The target was a putative pre-16S rRNA nuclease from Lewinellaceae.

Target sequence: MRILAIDYGAKKCGIAVSDPLRIIATGLATVPTGQLLAWLERYLKEEQVGDLVIGESRHKDGTPNKIHSEIVGFERKFTKLYPAITLHRQDEFYTSQRAKQAMLDMGLGRKKRQEKARVDKIAATIILQDFMETLR

Starting minibinder: SEEERRRIREAIRRFAQYFRSGDYEGQRSVVRESGLGGFFIFFFNLPPEEVRENYPEVKEVFSAEEIRRIQRLFRNQ

Predicted complex (target, then binder):
């Protein structure tokens, strides 16, 4: 069964998915945050998912971000709708900066590194990769 | 770096051998065992033309169409 990962933002969420054997992480979409549950409902009708990982940015000292209550509300709704899917929360400090740095290490130009849709997709993929490495 | 490029070349050549033989488990084992997760994030998630342009090691081994097929295969598995 696949793993989904969400880079949860106030206005939009990046989404990444694993293959069924949980080895390869692929960026899938960026959706408005208010449409996330509807998007997941459509996706989960077509694909078998065992785990959902939510990336929550935290301050350096561990204090929650402003969106923390929104994430908790989402998690409560999701768990009621999909009790068979295991929900995980993972700290993802500076994922946008990590996505930009990874693209710099690859040699991408500044314009492509700062393209918003590309940054969000790679950030969600990093969250997923980090989670998958905890399973090894 | 030159060592990182060497590691990428070795991994992508092994990946290609498995791809050409239709061995999907072999392809997955290369990704899992290579220690090159950062490279494979880009290999699977960027337009194939950009991957080839930025990685001569990939360009030597795969056409853009082959990369596109690999990306679709792993997305839809």
């Amino acid at each position: 069964m696949r793993i989904l990962a969400i880079d949860y933002g106030a206005k939009k969420c990046g989404i990444a998915v694993s293959d069924p054997l949980r080895i390869i992480a692929t960026g899938l979409a960026t959706v408005p945050t208010g449409q996330l549950l509807a998007w997941l409902e459509r996706y989960l009708k077509e694909e078998q998912v065992g785990d959902l990982v939510i990336g929550e940015s935290r301050h350096k000292d561990g204090t929650p971000n402003k969106i923390h209550s929104e994430i908790v509300g989402f998690e409560r709704k999701f768990t009621k709708l999909y009790p068979a899917i295991t929900l995980h929360r993972q700290d993802e400090f500076y994922t946008s900066q990590r996505a930009k740095q990874a693209m710099l290490d690859m040699g991408l130009g500044r314009k492509k590194r700062q393209e918003k849709a590309r940054v969000d997709k790679i950030a969600a993929t990093i969250i997923l990769q980090d989670f998958m490495e905890t399973l090894r | 770096s030159e060592e990182e490029r060497r590691r990428i070349r070795e991994a992508i050549r092994r990946f290609a051998q498995y791809f050409r033989s239709g061995d999907y488990e072999g392809q997955r084992s290369v990704v899992r065992e290579s220690g090159l997760g950062g490279f494979f994030i880009f290999f699977f998630n960027l337009p194939p033309e950009e991957v080839r342009e930025n990685y001569p090691e990939v360009k030597e081994v795969f056409s853009a169409e082959e990369i596109r097929r690999i990306q679709r295969l792993f997305r839809n598995q």

All structures and outcomes here are model predictions, and none has been checked by experiment.

## Variant 1: R28I+L46M+E50T

With R28I+L46M+E50T, predicted binding was weaker than for the starting design, which remained the template for further swaps. Binder R28, in helix 2, had formed a salt bridge with target D19. Loop residue L46 had rested against target M106 and R118, and E50 in helix 4 had paired with target K112 and R118. The new side chains could form no salt bridges, but the variant could not be placed reliably, and no single swap could be blamed.

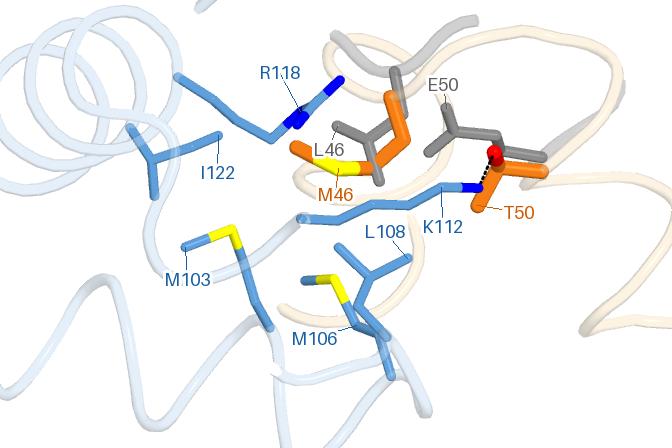
L46M and E50T near target M106, K112 and R118, with old side chains gray, new ones orange and target residues blue. In every panel, a dashed line is a polar contact in that particular model; the text goes by what most predictions agree on, which may be fewer bonds.

## Variant 2: I41K+F42W+N54W

I41K+F42W+N54W was computed to be unfavorable and was dropped. In helix 3, binder I41 had lain against target T125 and Q129, and F42 against target A102, M103 and M106, while N54 in helix 4 also met M106. A charge and bulkier rings may have fitted this largely nonpolar surface poorly, although the variant's pose was too uncertain to tell.

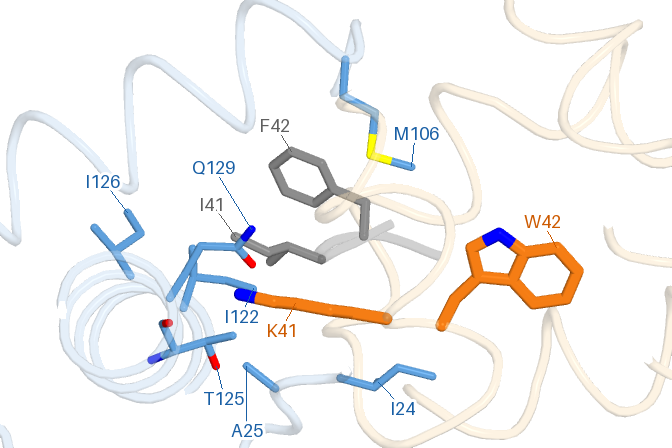
F42W and I41K, laid onto the earlier design's pose, near target M106, I122, T125 and Q129.

## Variant 3: E50D

E50D left predicted binding essentially unchanged and was not kept. The shorter acid retained the salt bridge to target K112 but lost the one to R118, while binder R75 gained contact with target L28. Reaching both basic residues therefore appeared dispensable.

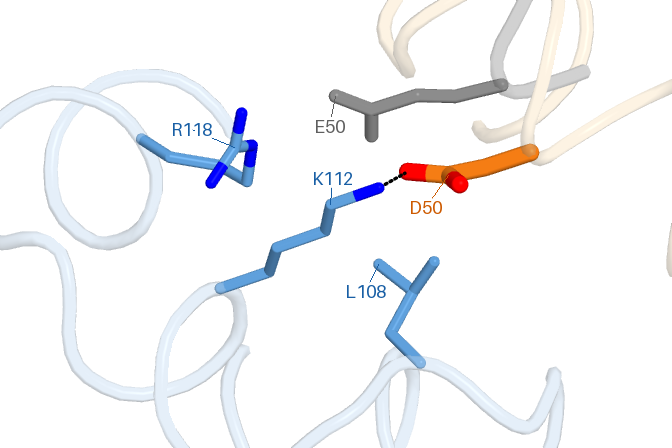
E50D beside target L108, K112 and R118.

## Variant 4: F74Y

F74Y was computed to be neutral, so the template kept phenylalanine. Both rings sat against target I24 from binder helix 6, and the added hydroxyl found no partner on the target.

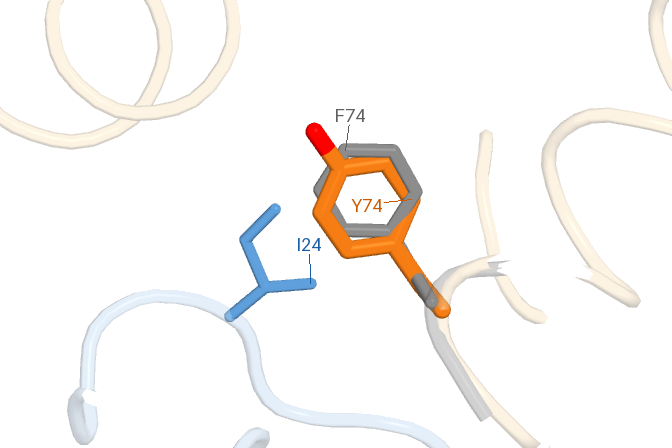
F74Y next to target I24.

## Variant 5: N54G

The N54G variant was predicted to bind more tightly and became the template. Asparagine had pressed against target M106, whereas glycine only grazed it. Removing a polar amide from beside the methionine may have let the surfaces settle together, but no new contact accounted for the gain.

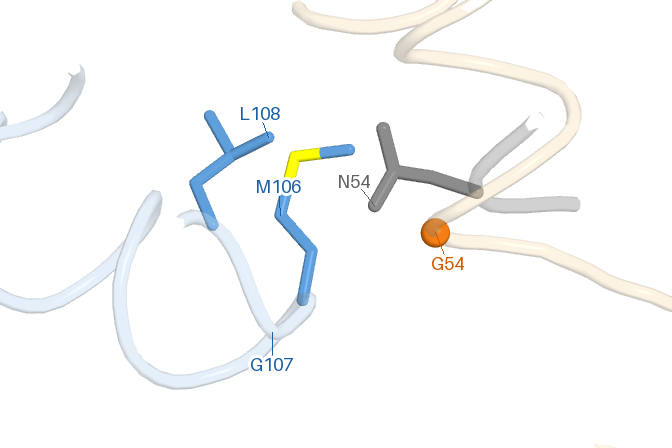
N54G near target M106, G107 and L108.

## Variant 6: R28F+G37T

Predicted binding was weaker with R28F+G37T, and neither swap was retained. In this template, binder R28 lay against target L21 and I23, and G37 in helix 3 just brushed target Q129. A rigid ring or a branched side chain replacing glycine could have caused crowding, but the model found no dependable placement to show either.

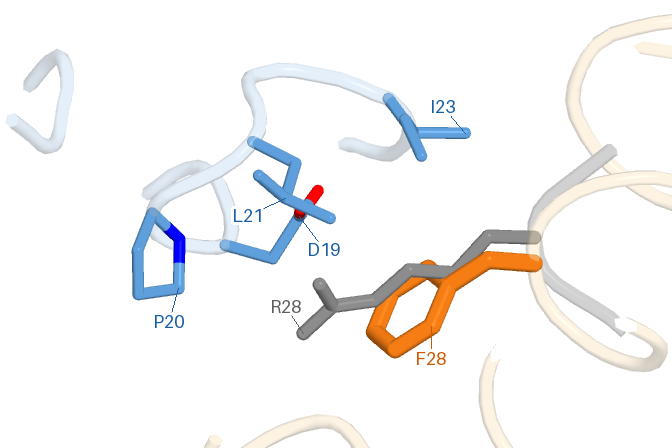
R28F beside target D19, P20, L21 and I23.

## Variant 7: R75M

R75M made predicted binding much stronger and was carried forward. Binder R75, in helix 6, had sat close to the like charge of target K121. Methionine instead nestled against target D19, I24 and T26, with a backbone hydrogen bond to target R2. Relief of repulsion and a better nonpolar fit probably both helped.

Nearby, binder F74 reached target I23, and binder Q77 traded its backbone bond to target R2 for a hydrogen bond to D19 and contact with L21. Binder V31 lost touch with target I24.

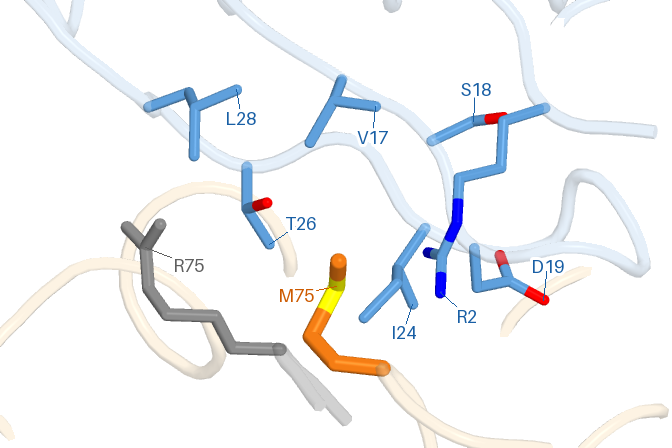
R75M among target R2, V17, D19, I24 and T26.

## Variant 8: N45Y

The N45Y variant was predicted to bind more weakly and was set aside. From helix 3, binder N45 had hydrogen-bonded to the backbone of target A25 and G27, a strand edge well suited to a small amide. Tyrosine gave up those bonds, contacting target G27, K121 and I122 and hydrogen-bonding to K121. Binder F44 gained a backbone bond to target T26, while Q77 lost its bond to target D19. The new interactions apparently did not repay the losses.

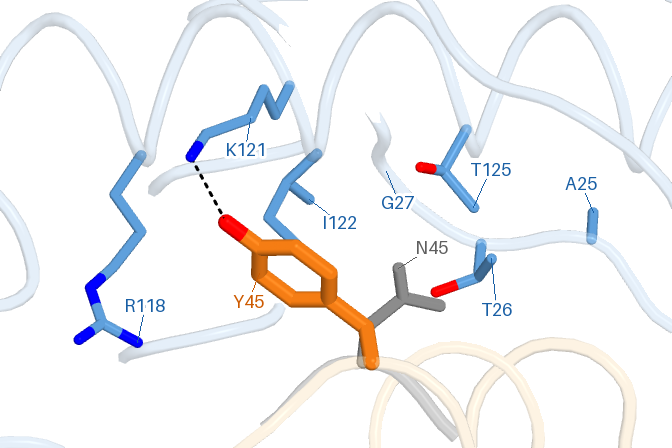
N45Y near target A25, T26, G27, K121 and I122.

## Variant 9: Y55W

Y55W was computed to be strongly unfavorable, and the template stood. Either ring at this binder loop position touched target M106, but contacts disappeared elsewhere: binder I41 with target I126, binder F74 with target I23, and binder M75 with target I24. The larger indole may have nudged the whole binder out of position.

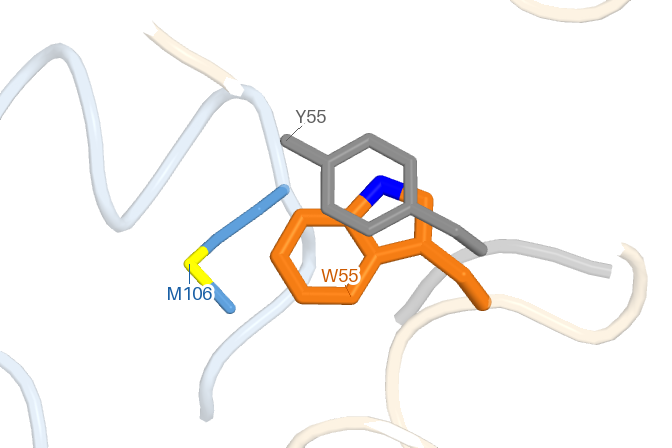
Y55W against target M106.

## Variant 10: E4L+R28N+E33D

Predicted binding was stronger with E4L+R28N+E33D, and all three swaps entered the template. Binder positions 4, in helix 1, and 33, in helix 2, had no persistent contact with the target before or after. N28 kept the arginine's contact with target I23 but not with L21. The contacts did not explain the gain, though arginine at 28 was evidently not required.

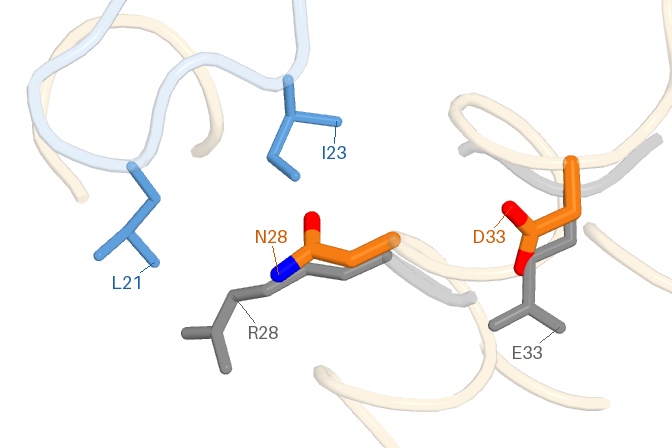
R28N and E33D, with target L21 and I23.

## Variant 11: G38K+M75Y

G38K+M75Y was computed to be favorable and gave the next template. Binder M75 had been resting on target I24 and T26. Tyrosine lay across target R2, V17 and T26 and made a backbone hydrogen bond to R2, its flat ring plausibly suiting these strand residues. In helix 3, K38 came lightly into contact with target D105, where glycine had made no lasting contact. Opposite charges may have helped there, but the two contributions could not be separated.

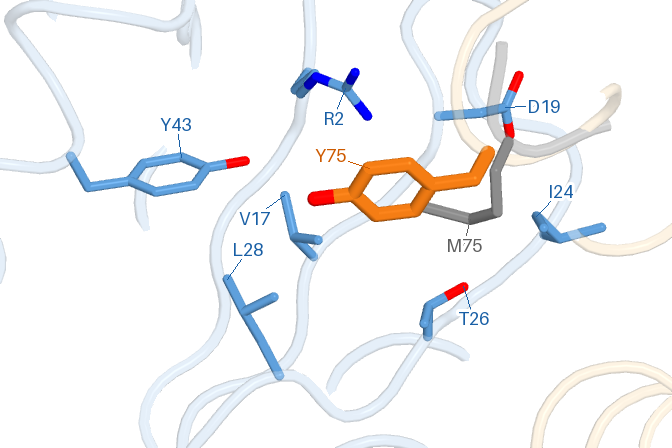
M75Y among target R2, V17, I24 and T26.

## Variant 12: R32I+Y75F+Q77R

With R32I+Y75F+Q77R, predicted binding was much weaker, and the swaps were discarded. Binder R32 in helix 2 had touched target R136 and made a backbone hydrogen bond with it. Binder Y75 had covered target R2, V17 and T26, and the terminal Q77 had hydrogen-bonded to target D19. Although arginine might seem a good partner for that aspartate, the variant had no trustworthy pose, and the cause stayed unresolved.

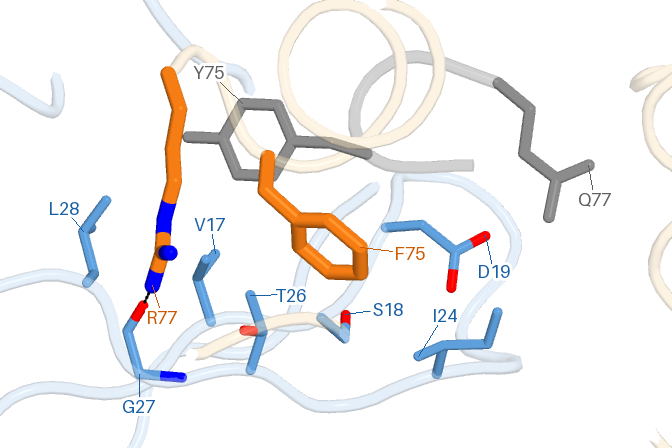
Y75F and Q77R, with target V17, D19, I24 and T26.

## Variant 13: Y24M

Y24M made no appreciable difference to predicted binding and was not adopted. Neither side chain at this position in binder helix 2 engaged the target consistently, which fitted the neutral result.

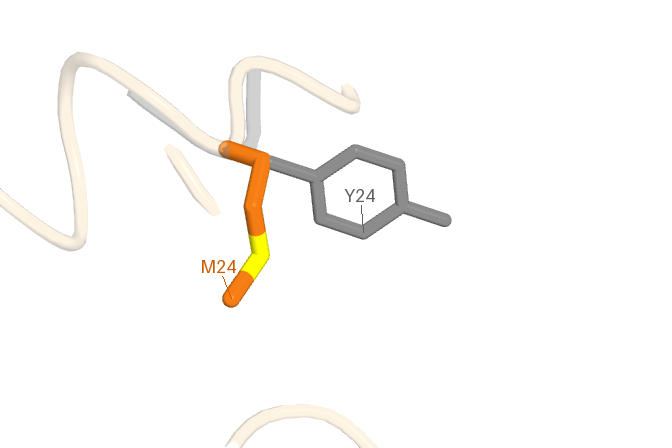
Y24M, with no target residue close enough to be drawn.

## Variant 14: F44M

The F44M variant was predicted to bind more weakly, so phenylalanine stayed. Methionine still met target I24, and binder V31 gained contact there too. However, binder I41 lost target T125 and I126, and binder N45 lost its backbone bond to target K121. The phenyl ring may have braced helix 3 in a way the flexible chain could not.

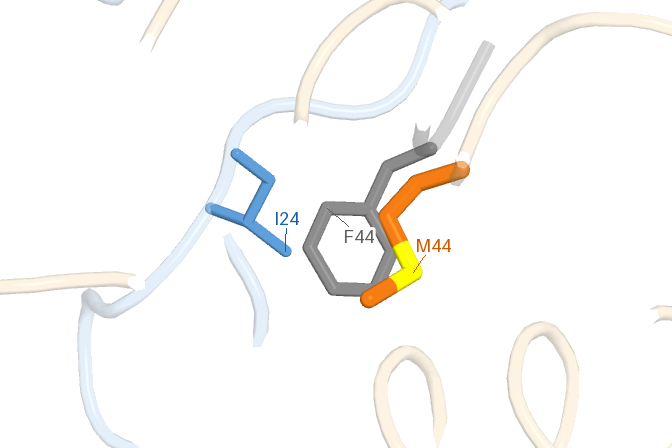
F44M beside target I24.

## Variant 15: N28G+F42I+L46I

N28G+F42I+L46I was computed to be highly unfavorable and was abandoned. Binder F42 had spanned target A102, M103, M106, L108 and I122, whereas isoleucine reached only M103 and M106. Binder residue 46 shifted from target L108 to R118, and G28 scarcely met target I23.

Binder Y24 and V31 picked up contacts along the target's L21 to I24 loop, but binder F74, Y75 and Q77 lost their links to target I23, T26 and D19, respectively. Poorer filling of the hydrophobic patch at 42 was a plausible cause, though it was never tested alone.

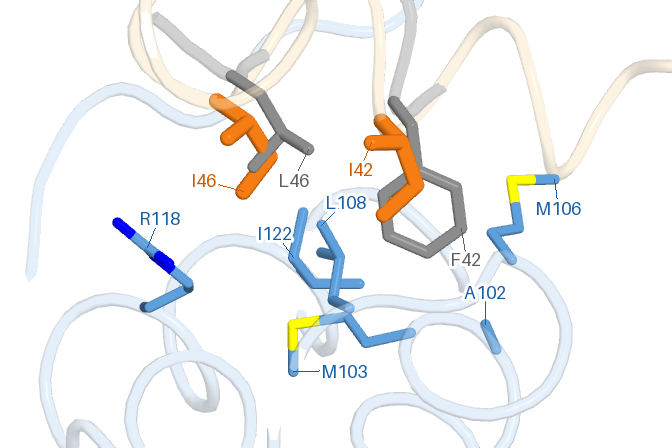
F42I and L46I among target A102, M103, M106, L108, R118 and I122.

## Variant 16: I8R

I8R weakened predicted binding and was left out. Binder I8, in helix 1, had only skimmed target M106, and arginine made no regular contact. So small a change explained little, but the charge may have disturbed the binder's own packing.

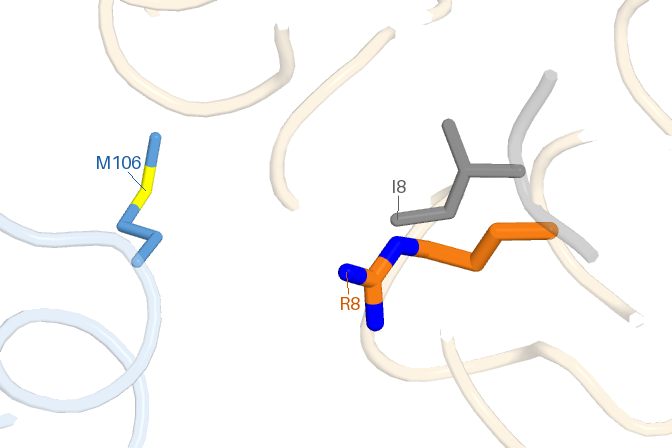
I8R near target M106.

## Variant 17: V31I

Predicted binding stayed about level with V31I, and the template kept valine. The larger side chain in helix 2 touched target I24 as well as I23, and binder N76 gained a hydrogen bond to target R2. Binder F74 lost target I23, so the changes may have cancelled out.

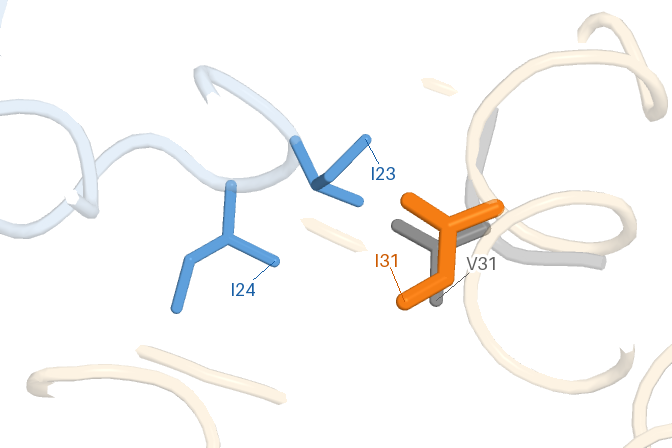
V31I against target I23 and I24.

## Variant 18: F44W+F74L

The F44W+F74L variant was predicted to bind far more weakly and was not taken forward. Binder W44 still touched target I24, as phenylalanine had, while L74 kept target I24 but no longer reached I23. A bulkier ring beside a smaller aliphatic side chain may have spoiled the fit around this target loop, but the modest contact change did not explain so large a drop.

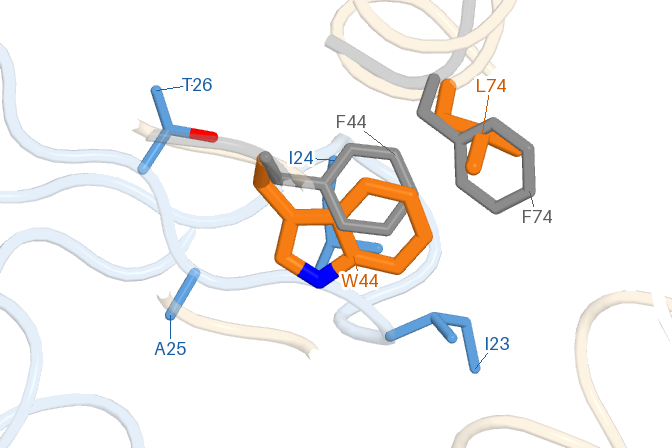
F74L and F44W around target I23, I24, A25 and T26.

## The resulting design

The best design was the template established by variant 11, carrying E4L+R28N+E33D+G38K+N54G+R75Y. Its interface was modelled with confidence, and its predicted binding was much stronger than that of the starting design.

Final sequence: SEELRRRIREAIRRFAQYFRSGDYEGQNSVVRDSGLGKFFIFFFNLPPEEVREGYPEVKEVFSAEEIRRIQRLFYNQ

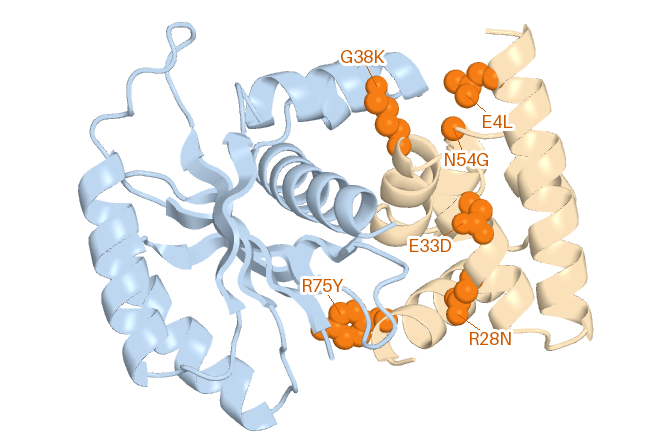
The whole final complex, with the target pale blue, the binder pale orange and side chains that differ from the start as orange spheres.

## What the predictions favored

The predictions favored hydrophobic coverage of two target regions. On the helical face, binder F42 covered target A102, M103, M106, L108 and I122, and binder I41 lay along target I122, T125, I126 and Q129. Binder F39 and Y55 flanked target M106, and binder L46 met target L108. On the target's I23 and I24 loop, binder V31, F44 and F74 supplied the nonpolar surface. Phenylalanine was preferred at 44, while tyrosine at 74 and isoleucine at 31 were tolerated.

Between these regions, the model favored a small amide at binder 45, bonding to the backbone of target A25 and G27. Binder 75 did best with an uncharged side chain, methionine or, alongside K38, tyrosine over target R2, V17 and T26. At the rim, either acid at binder 50 served beside target K112, binder Q77 bonded to target D19, and glycine outperformed asparagine at binder 54.

The clearest things to avoid were arginine at binder 75 or 8, tyrosine at 45, methionine at 44 and tryptophan at 55. Replacements at 41, 42 and 46 fared poorly only in combinations, so those warnings were less certain. Overall, the predictions favored side chains sized to preserve neighboring contacts, since extra bulk often cost more elsewhere than it added locally.